Designing a minibinder against a thioredoxin family protein

The target is a thioredoxin family protein from Eubacteriales, and the chain shown may be one domain of it. Proteins of this family typically carry a pair of cysteines used in redox chemistry, here C31 and C34 of the target.

Target sequence: MAVKQIDPKSFEAEVSRSELPVLLEFYASWCPRCAMMEDVLEQFTAEQSGRIKVYSMEEEQAAQLMEYYGVDRVPAFLAFYNGKVTGVIVGGTSKEALESMFRRK

The binder is a 63-residue helical minibinder.

Starting design: NYEIYEKMPEKARRYFLRAVEEVMESGDEELLERAFRLFRENGIKMSKKEFEELMKEIYKRLQ

Here is the predicted structure of the unmutated complex.
């Protein structure tokens, strides 16, 4: 299942005000590690369909958001619950690590 | 050959440097292969052997 790309204009409605948890990836087209994550994210998206919304945003579009959340490189993954960041992973990761950001403590 | 690196678009050079660091520090062969294919698809023409040699050369110059 392909991961939907969003732009910063959609961030408030799609991420901040989402009723479902959200995973947001920041990525870049020249980034080999980001390219490797495509299959991981597609699998995660398919498995979490209807339970977690998954979006990606290209880093040039995401510059202000990346600065706000203190993220300085791609790929980066932010977990959101009710408009709040509850998990951050910077760098390449696994499907299991992404899943763990959405587990109850 | 460092000249090939210097002739890359500025954005491509930044990501190439990051890839060099990640590949050489991790030893991740899959990342090396993915980097080669990504850069080739984006117009950086060289053999895989030349690509690997360039990464090693750049890494030495970094430290």
């Amino acid at each position: 299942m392909a991961v939907k790309q969003i732009d910063p204009k959609s961030f408030e409605a799609e991420v901040s005000r989402s009723e479902l948890p959200v995973l947001l990836e920041f990525y870049a087209s020249w980034c080999p590690r980001c390219a490797m994550m495509e299959d991981v994210l597609e699998q995660f998206t398919a498995e979490q369909s209807g339970r977690i919304k998954v979006y990606s945003m290209e880093e040039e579009q995401a510059a202000q958001l990346m600065e706000y959340y203190g993220v300085d490189r791609v790929p980066a993954f932010l977990a959101f619950y009710n408009g709040k960041v509850t998990g951050v992973i910077v760098g390449g990761t696994s499907k299991e690590a992404l899943e763990s950001m959405f587990r109850r403590k | 050959n460092y000249e090939i690196y210097e002739k890359m678009p500025e954005k491509a050079r930044r990501y190439f440097l990051r890839a060099v660091e990640e590949v050489m520090e991790s030893g991740d062969e899959e990342l090396l292969e993915r980097a080669f294919r990504l850069f080739r698809e984006n117009g950086i023409k060289m053999s895989k052997k030349e690509f690997e040699e360039l990464m090693k050369e750049i890494y030495k110059r970094l430290q």

All structures and outcomes here are computed, not measured.

How does the starting design sit? In the model, two binder helices cover the target around W30, P32 and M36. From helix 2, Y15 lies against A28, W30 and E59 and hydrogen-bonds to E59, K11 forms a salt bridge with E60, A12 touches W30 and A19 touches P32. From helix 3, L31 meets P32, R33 and M36, E30 and R34 reach M36, A35 fits against P32, and L38, F39 and N42 gather at W30. On the loop between them, D28 pairs with R33. This is the first parent sequence; each trial is compared with the parent sequence of its moment.

1. What if two nonpolar contact positions change together, A to S at position 12 in helix 2 and L to V at position 31 in helix 3? Result: the pair ranks far lower, and the parent sequence stays. Before the swaps, A12 touches W30, while L31 covers P32, R33 and M36. Afterwards the model settles on no reliable pose, so no new contacts can be read. V is smaller than L and may fill its site less well, but the trial cannot separate the two swaps.

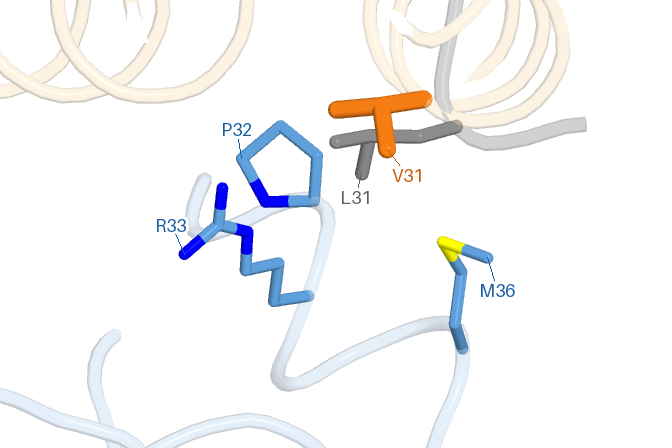
L to V at position 31, old side chain gray and new one orange, beside target residues P32, R33 and M36 in blue. Dashes in these pictures mark polar contacts in a single prediction; some don't hold up in repeat predictions, and the text doesn't count them.

2. Now E to S at position 22, late in helix 2, along with L to R at position 31. What would you expect? Result: this version comes out far behind in the prediction and is not kept. E22 only grazes R33 and R73 of the target, whereas L31 makes broad contact with P32, R33 and M36. The new pose is not trustworthy. One plausible problem is that R31 puts a positive charge near the target's own R33, though S22 came with it and may share the blame.

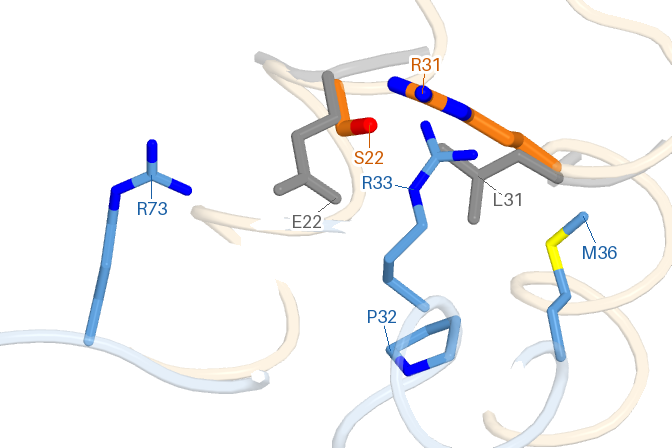
L to R at position 31 and E to S at position 22, laid onto the earlier design's pose, with target residues P32, R33, M36 and R73.

3. Take position 22 alone, then: E to H. Does so peripheral a residue matter? Result: the swap is computed to be strongly unfavorable, so E22 remains. Its contacts with R33 and R73 are slight, and with H22 the model finds no dependable pose. Losing a negative charge near two target arginines may contribute, but such faint contacts do not really explain so large a drop.

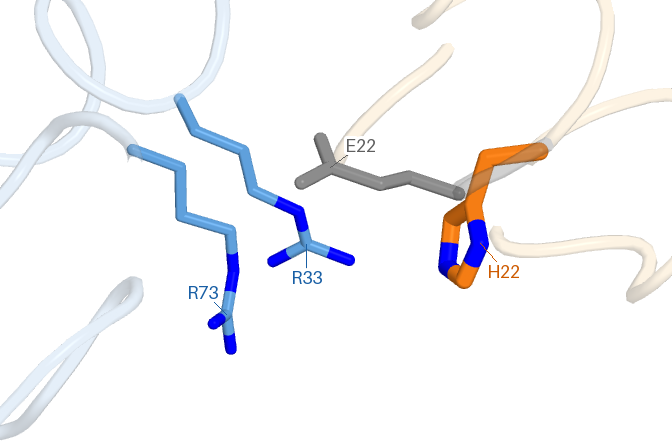
E to H at position 22, with target residues R33 and R73.

4. What about two swaps in helix 3, L to I at position 31 and L to K at position 38? Result: together they are expected to hurt badly, and the parent sequence is unchanged. L31 lies on P32, R33 and M36; L38 lies on W30, C31 and P32. Once both change, the placement of the binder is no longer predicted with confidence. K38 would bring a charge to a largely nonpolar spot, a likely cost, yet I31 changes shape at the same time and neither can be singled out.

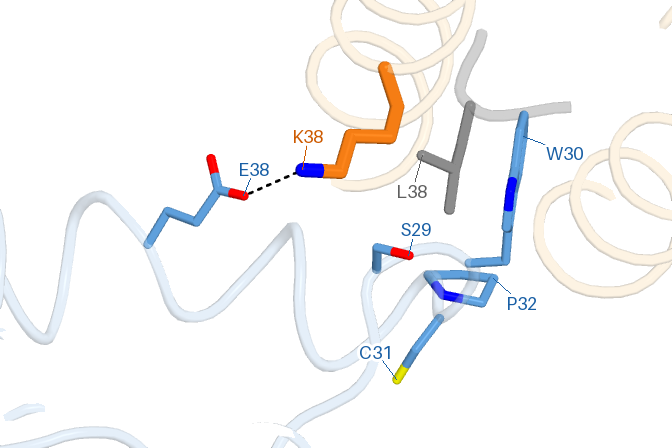
L to K at position 38, with target residues S29, W30, C31, P32 and E38.

5. Staying in helix 3, what do E to I at position 30 and R to V at position 34 do together? Result: the pair ranks far higher and becomes the new parent sequence. E30 had been resting on M36, and I30 now only brushes it. R34 had touched A35 and M36, while V34 touches P32 and M36. Two charged side chains give way to nonpolar ones beside a nonpolar patch, which probably suits it better. How the gain divides between them is unknown.

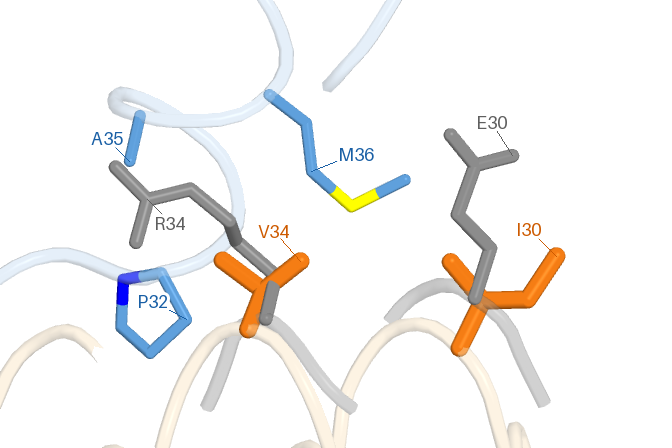
R to V at position 34 and E to I at position 30, with target residues P32, A35 and M36.

6. In the middle of helix 2, can Y become D at position 15? Result: the swap falls far behind in the prediction, and Y15 is retained. The tyrosine touches A28, W30 and E59 and hydrogen-bonds to E59. With D15 the model offers no pose worth reading. The aspartate gives up the aromatic ring and brings a negative charge to a neighborhood of target glutamates, so a penalty is unsurprising.

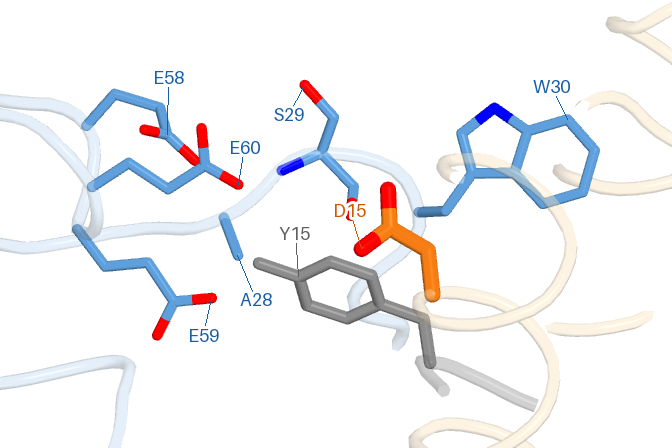
Y to D at position 15, with target residues A28, S29, W30, E58, E59 and E60.

7. Suppose the acid at position 15 is one carbon longer, Y to E, and A becomes P at position 12. Any better? Result: no, this double swap ranks far lower and is dropped. P12 still touches W30, as A12 did. E15 keeps W30 but loses A28 and the hydrogen bond, and its negative charge sits close to E59. That repulsion is a reasonable suspect; so is proline, which often disturbs a helix. The trial does not tell them apart.

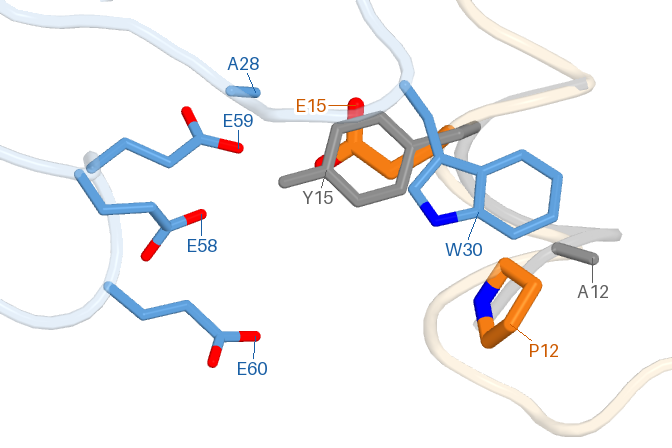
Y to E at position 15 and A to P at position 12, with target residues A28, W30, E58, E59 and E60.

8. Here is a subtle one: L to I at position 38 in helix 3, the same atoms in a different branching. Does it register? Result: it does, and it is computed to be favorable, so I38 joins the parent sequence. L38 touches W30, C31, P32 and A35, whereas I38 keeps only W30 and P32. Meanwhile I30 now rests properly on M36, and I44 leaves W30. Fewer contacts at the swapped position do not explain the gain; the branched shape may simply fit better.

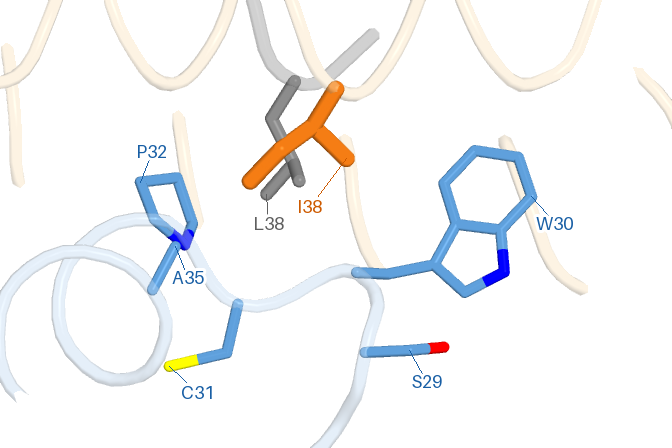
L to I at position 38, with target residues S29, W30, C31, P32 and A35.

9. Does the new parent sequence tolerate Y to D at position 15? Result: the swap is again expected to hurt badly, and Y15 stays. The tyrosine's contacts with A28, W30 and E59 are the same as before, hydrogen bond included. Replacing it once more leaves the model without a convincing pose. The earlier inference still fits: an aromatic ring is lost, and an acid arrives among acids.

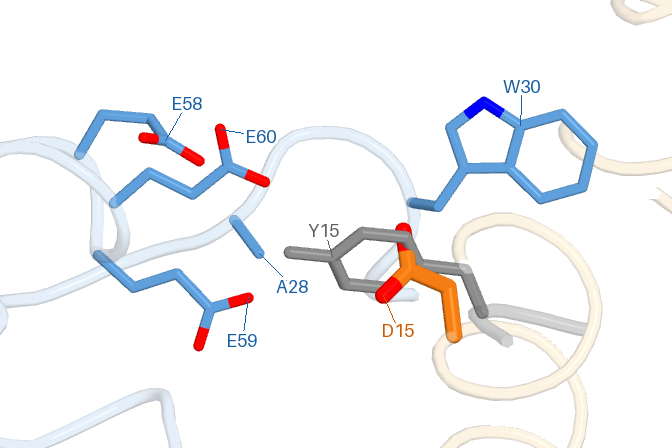
Y to D at position 15, with target residues A28, W30, E58, E59 and E60.

10. What if a small residue in helix 3 grows, A to Q at position 35? Result: it comes out far behind in the prediction, and A35 is kept. The alanine fits against P32; Q35 merely grazes W30 and P32. Around it, R14 and R18 lose their salt bridges with E60 and E59, F39 leaves W30, and K11 shifts its salt bridge to E59. The longer, polar side chain probably does not fit the space that alanine fills.

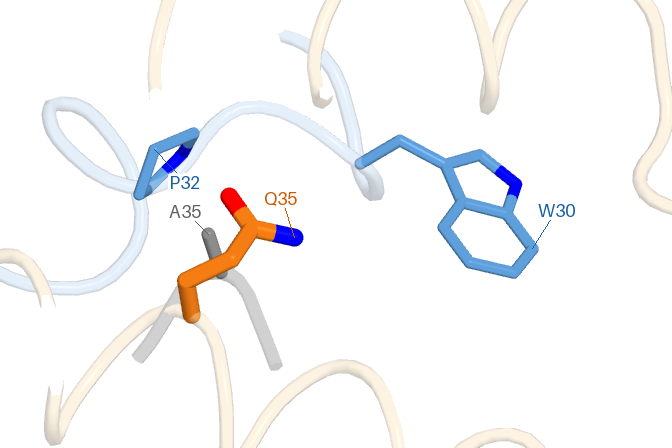
A to Q at position 35, with target residues W30 and P32.

11. Position 15 can also be tried without a charge: Y to N, joined by I to M at position 38. Is that gentler? Result: the pair ranks far lower, and the parent sequence stands. Y15 had its usual contacts with A28, W30 and E59, and I38 touched W30 and P32. Afterwards no pose is predicted reliably. Asparagine brings no negative charge, so the missing aromatic ring may matter in its own right, but M38 clouds the reading.

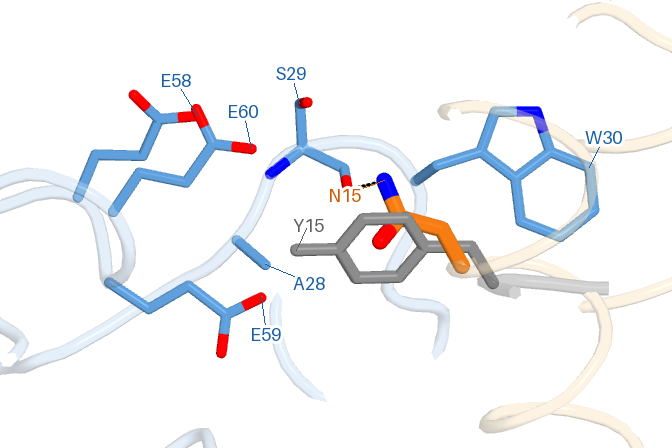
Y to N at position 15, with target residues A28, S29, W30, E58, E59 and E60.

12. Two neighbors in helix 2 change next, R to N at position 18 and A to V at position 19. What follows? Result: together they are computed to be strongly unfavorable and are not adopted. R18 loses its salt bridge with E59, since N18 finds no steady partner on the target. V19 still touches P32, as A19 did. R14 also loses its salt bridge with E60, and Y15 leaves E59 for C31. Losing positive charge opposite target acids is a likely cost, though V19 may add to it.

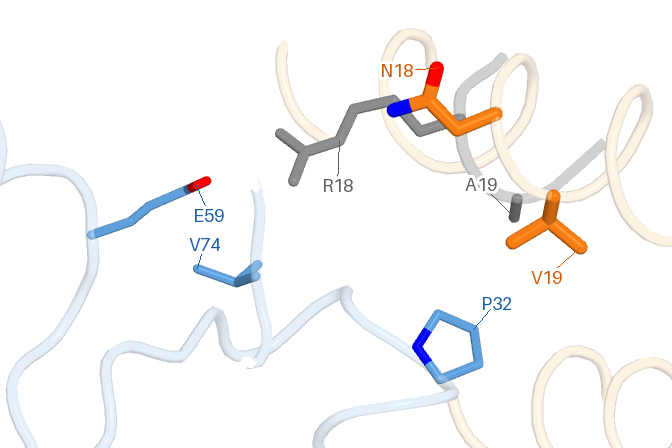
A to V at position 19 and R to N at position 18, with target residues P32, E59 and V74.

13. Can lysine serve at two places in helix 3, I to K at position 30 and N to K at position 42? Result: the pair ranks higher and becomes the parent sequence. K30 keeps the contact with M36 that I30 made. N42 had touched W30; K42 touches both S29 and W30 and hydrogen-bonds to S29. Lysine's long chain can rest on nonpolar neighbors while its end stays polar, which may suit both sites. The two swaps share the credit.

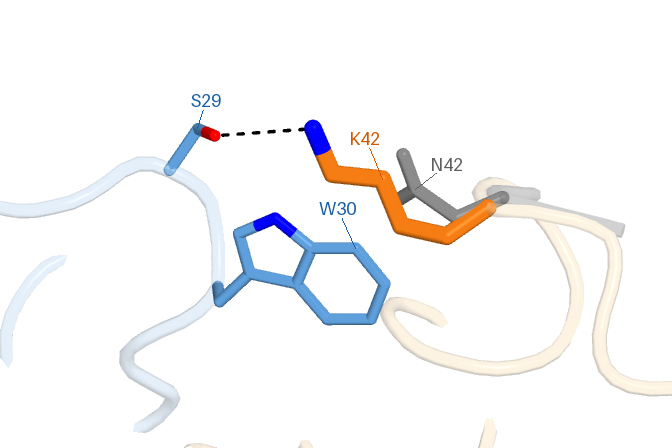
N to K at position 42, with target residues S29 and W30.

14. If glutamine was polar as well as large, what about a purely nonpolar swap there, A to I at position 35? Result: it too falls far behind in the prediction, so alanine remains. I35 still touches P32, just as A35 did. Elsewhere Y15 picks up C31 and V74, and I44 picks up W30, but R14 and R18 lose their salt bridges with E60 and E59. Extra bulk probably shifts the helices at the expense of those charge pairs.

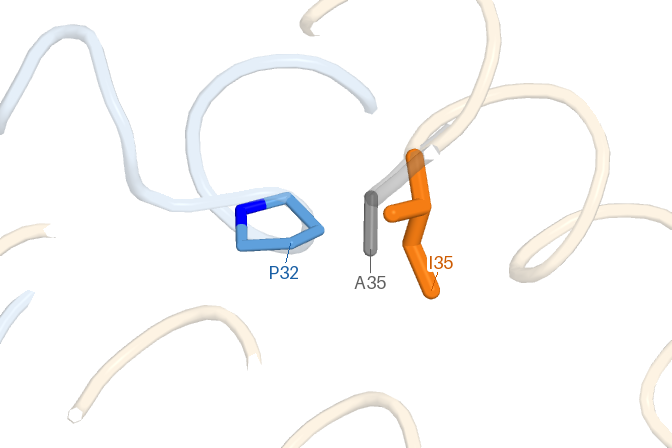
A to I at position 35, with target residue P32.

15. Could a change far from the interface alter the picture at position 15? Here E becomes L at position 6 in helix 1, together with Y to D at position 15. Result: the combination is expected to hurt badly and is set aside. E6 had no steady contact with the target, while Y15 held A28, W30 and E59. The new pose cannot be trusted. D15 is the likelier source of trouble, given its record alone, but L6 is not tested separately.

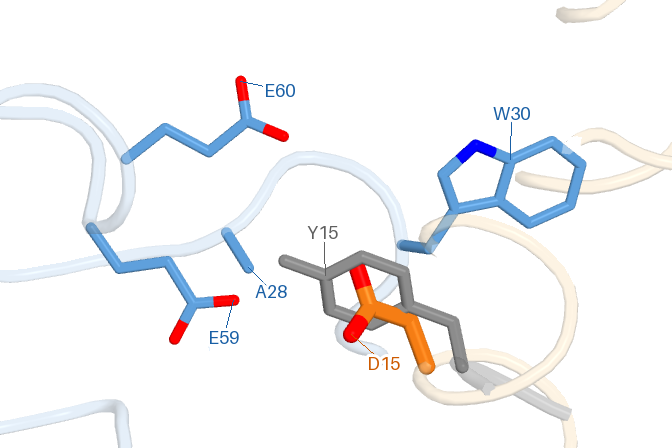
Y to D at position 15, with target residues A28, W30, E59 and E60.

16. And with N to P at position 1, the very start of the chain, beside Y to D at position 15? Result: the pair ranks lower, this time by a plain rather than a large margin, and the parent sequence holds. Position 1 has no steady target contact before or after. D15 keeps W30 but sits near E60, like charge facing like. E22 gains P32 and a hydrogen bond to the backbone of R33, while A12 loses W30 and R14 loses its salt bridge with E60.

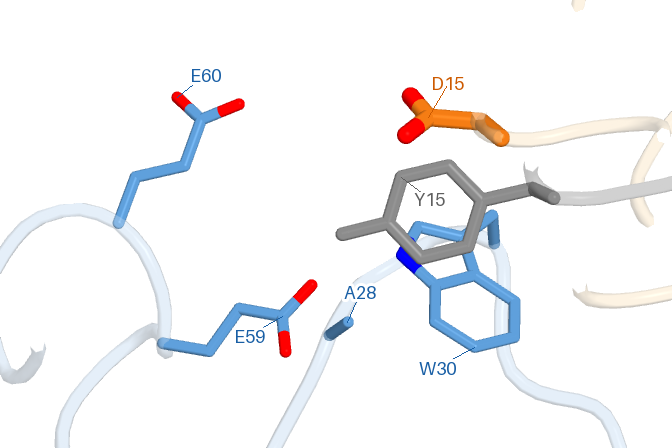
Y to D at position 15, with target residues A28, W30, E59 and E60.

17. Next, I to A at position 4 in helix 1, again with Y to D at position 15. Which way does it go? Result: the double swap comes out far behind in the prediction and is rejected. Position 4 makes no steady contact in either version. D15 touches W30, with E58 and E59 close by and also negative. K11 gains a salt bridge with E58, yet K42 loses S29 altogether. Charge repulsion at position 15 remains a fair inference, with A4's share unknown.

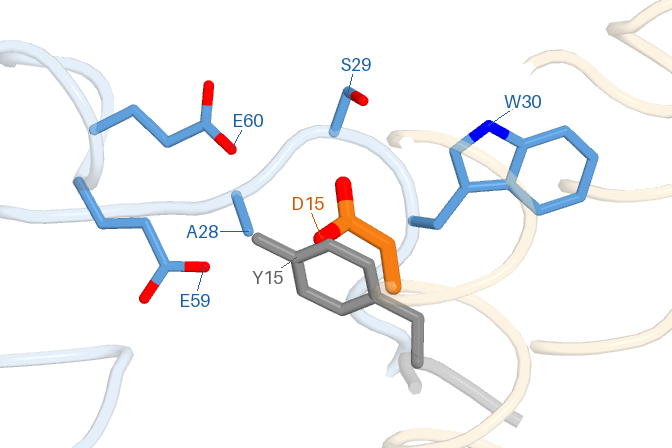
Y to D at position 15, with target residues A28, S29, W30, E59 and E60.

18. Finally, what does Y to D at position 15 do by itself in the current parent sequence? Result: alone, it is computed to be strongly unfavorable, and Y15 stays. D15 still touches W30 but gives up A28 and the hydrogen bond to E59, whose like charge is now nearby. A12 also loses W30, while E22 gains R33. Without a companion swap, the predicted loss here belongs to position 15.

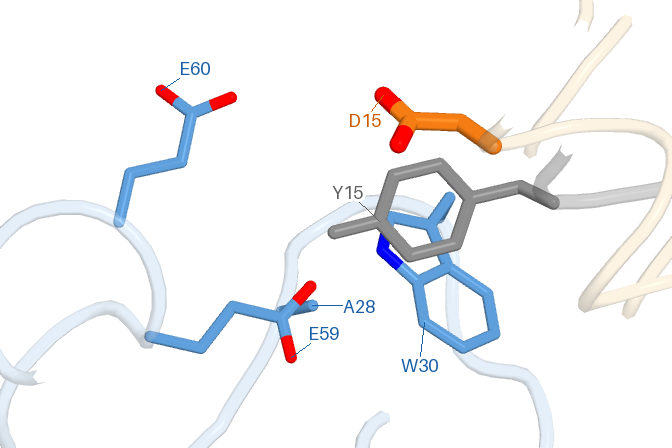
Y to D at position 15, with target residues A28, W30, E59 and E60.

The overall best is the parent sequence from trial 13. It differs from the start by E to K at position 30, R to V at 34, L to I at 38 and N to K at 42, and it ranks far higher than the start in the prediction.

Final design: NYEIYEKMPEKARRYFLRAVEEVMESGDEKLLEVAFRIFREKGIKMSKKEFEELMKEIYKRLQ

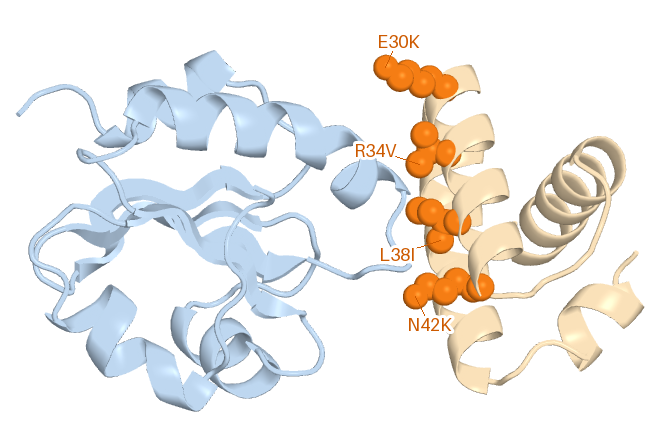
The whole final complex, target pale blue and binder pale orange, with the side chains that differ from the start shown as orange spheres.

So what does this target want from a binder, as far as the predictions go? They favor an aromatic residue at binder position 15, where tyrosine meets A28, W30 and E59. Every D, E or N tried there ranks lower, though only D was tested alone. Avoid acids facing the target's E58, E59 and E60; that edge appears to want positive charge, as K11, R14 and R18 supply in the final model.

Around P32, the predictions favor a small residue at position 35, where both Q and I rank far lower. Position 31 keeps its leucine: V, I and R all fared badly, but always with a partner swap. At position 38, isoleucine is favored over leucine, while K and M appeared only in losing pairs.

Near M36, V34 arrived in a favorable pair, and position 30 accepted first I and then K, again in pairs. At position 42, lysine reaches S29 and W30, with its share of the gain unproven. Keep E22 as well: replacing it with H alone is predicted to cost a great deal, for reasons its faint contacts leave open.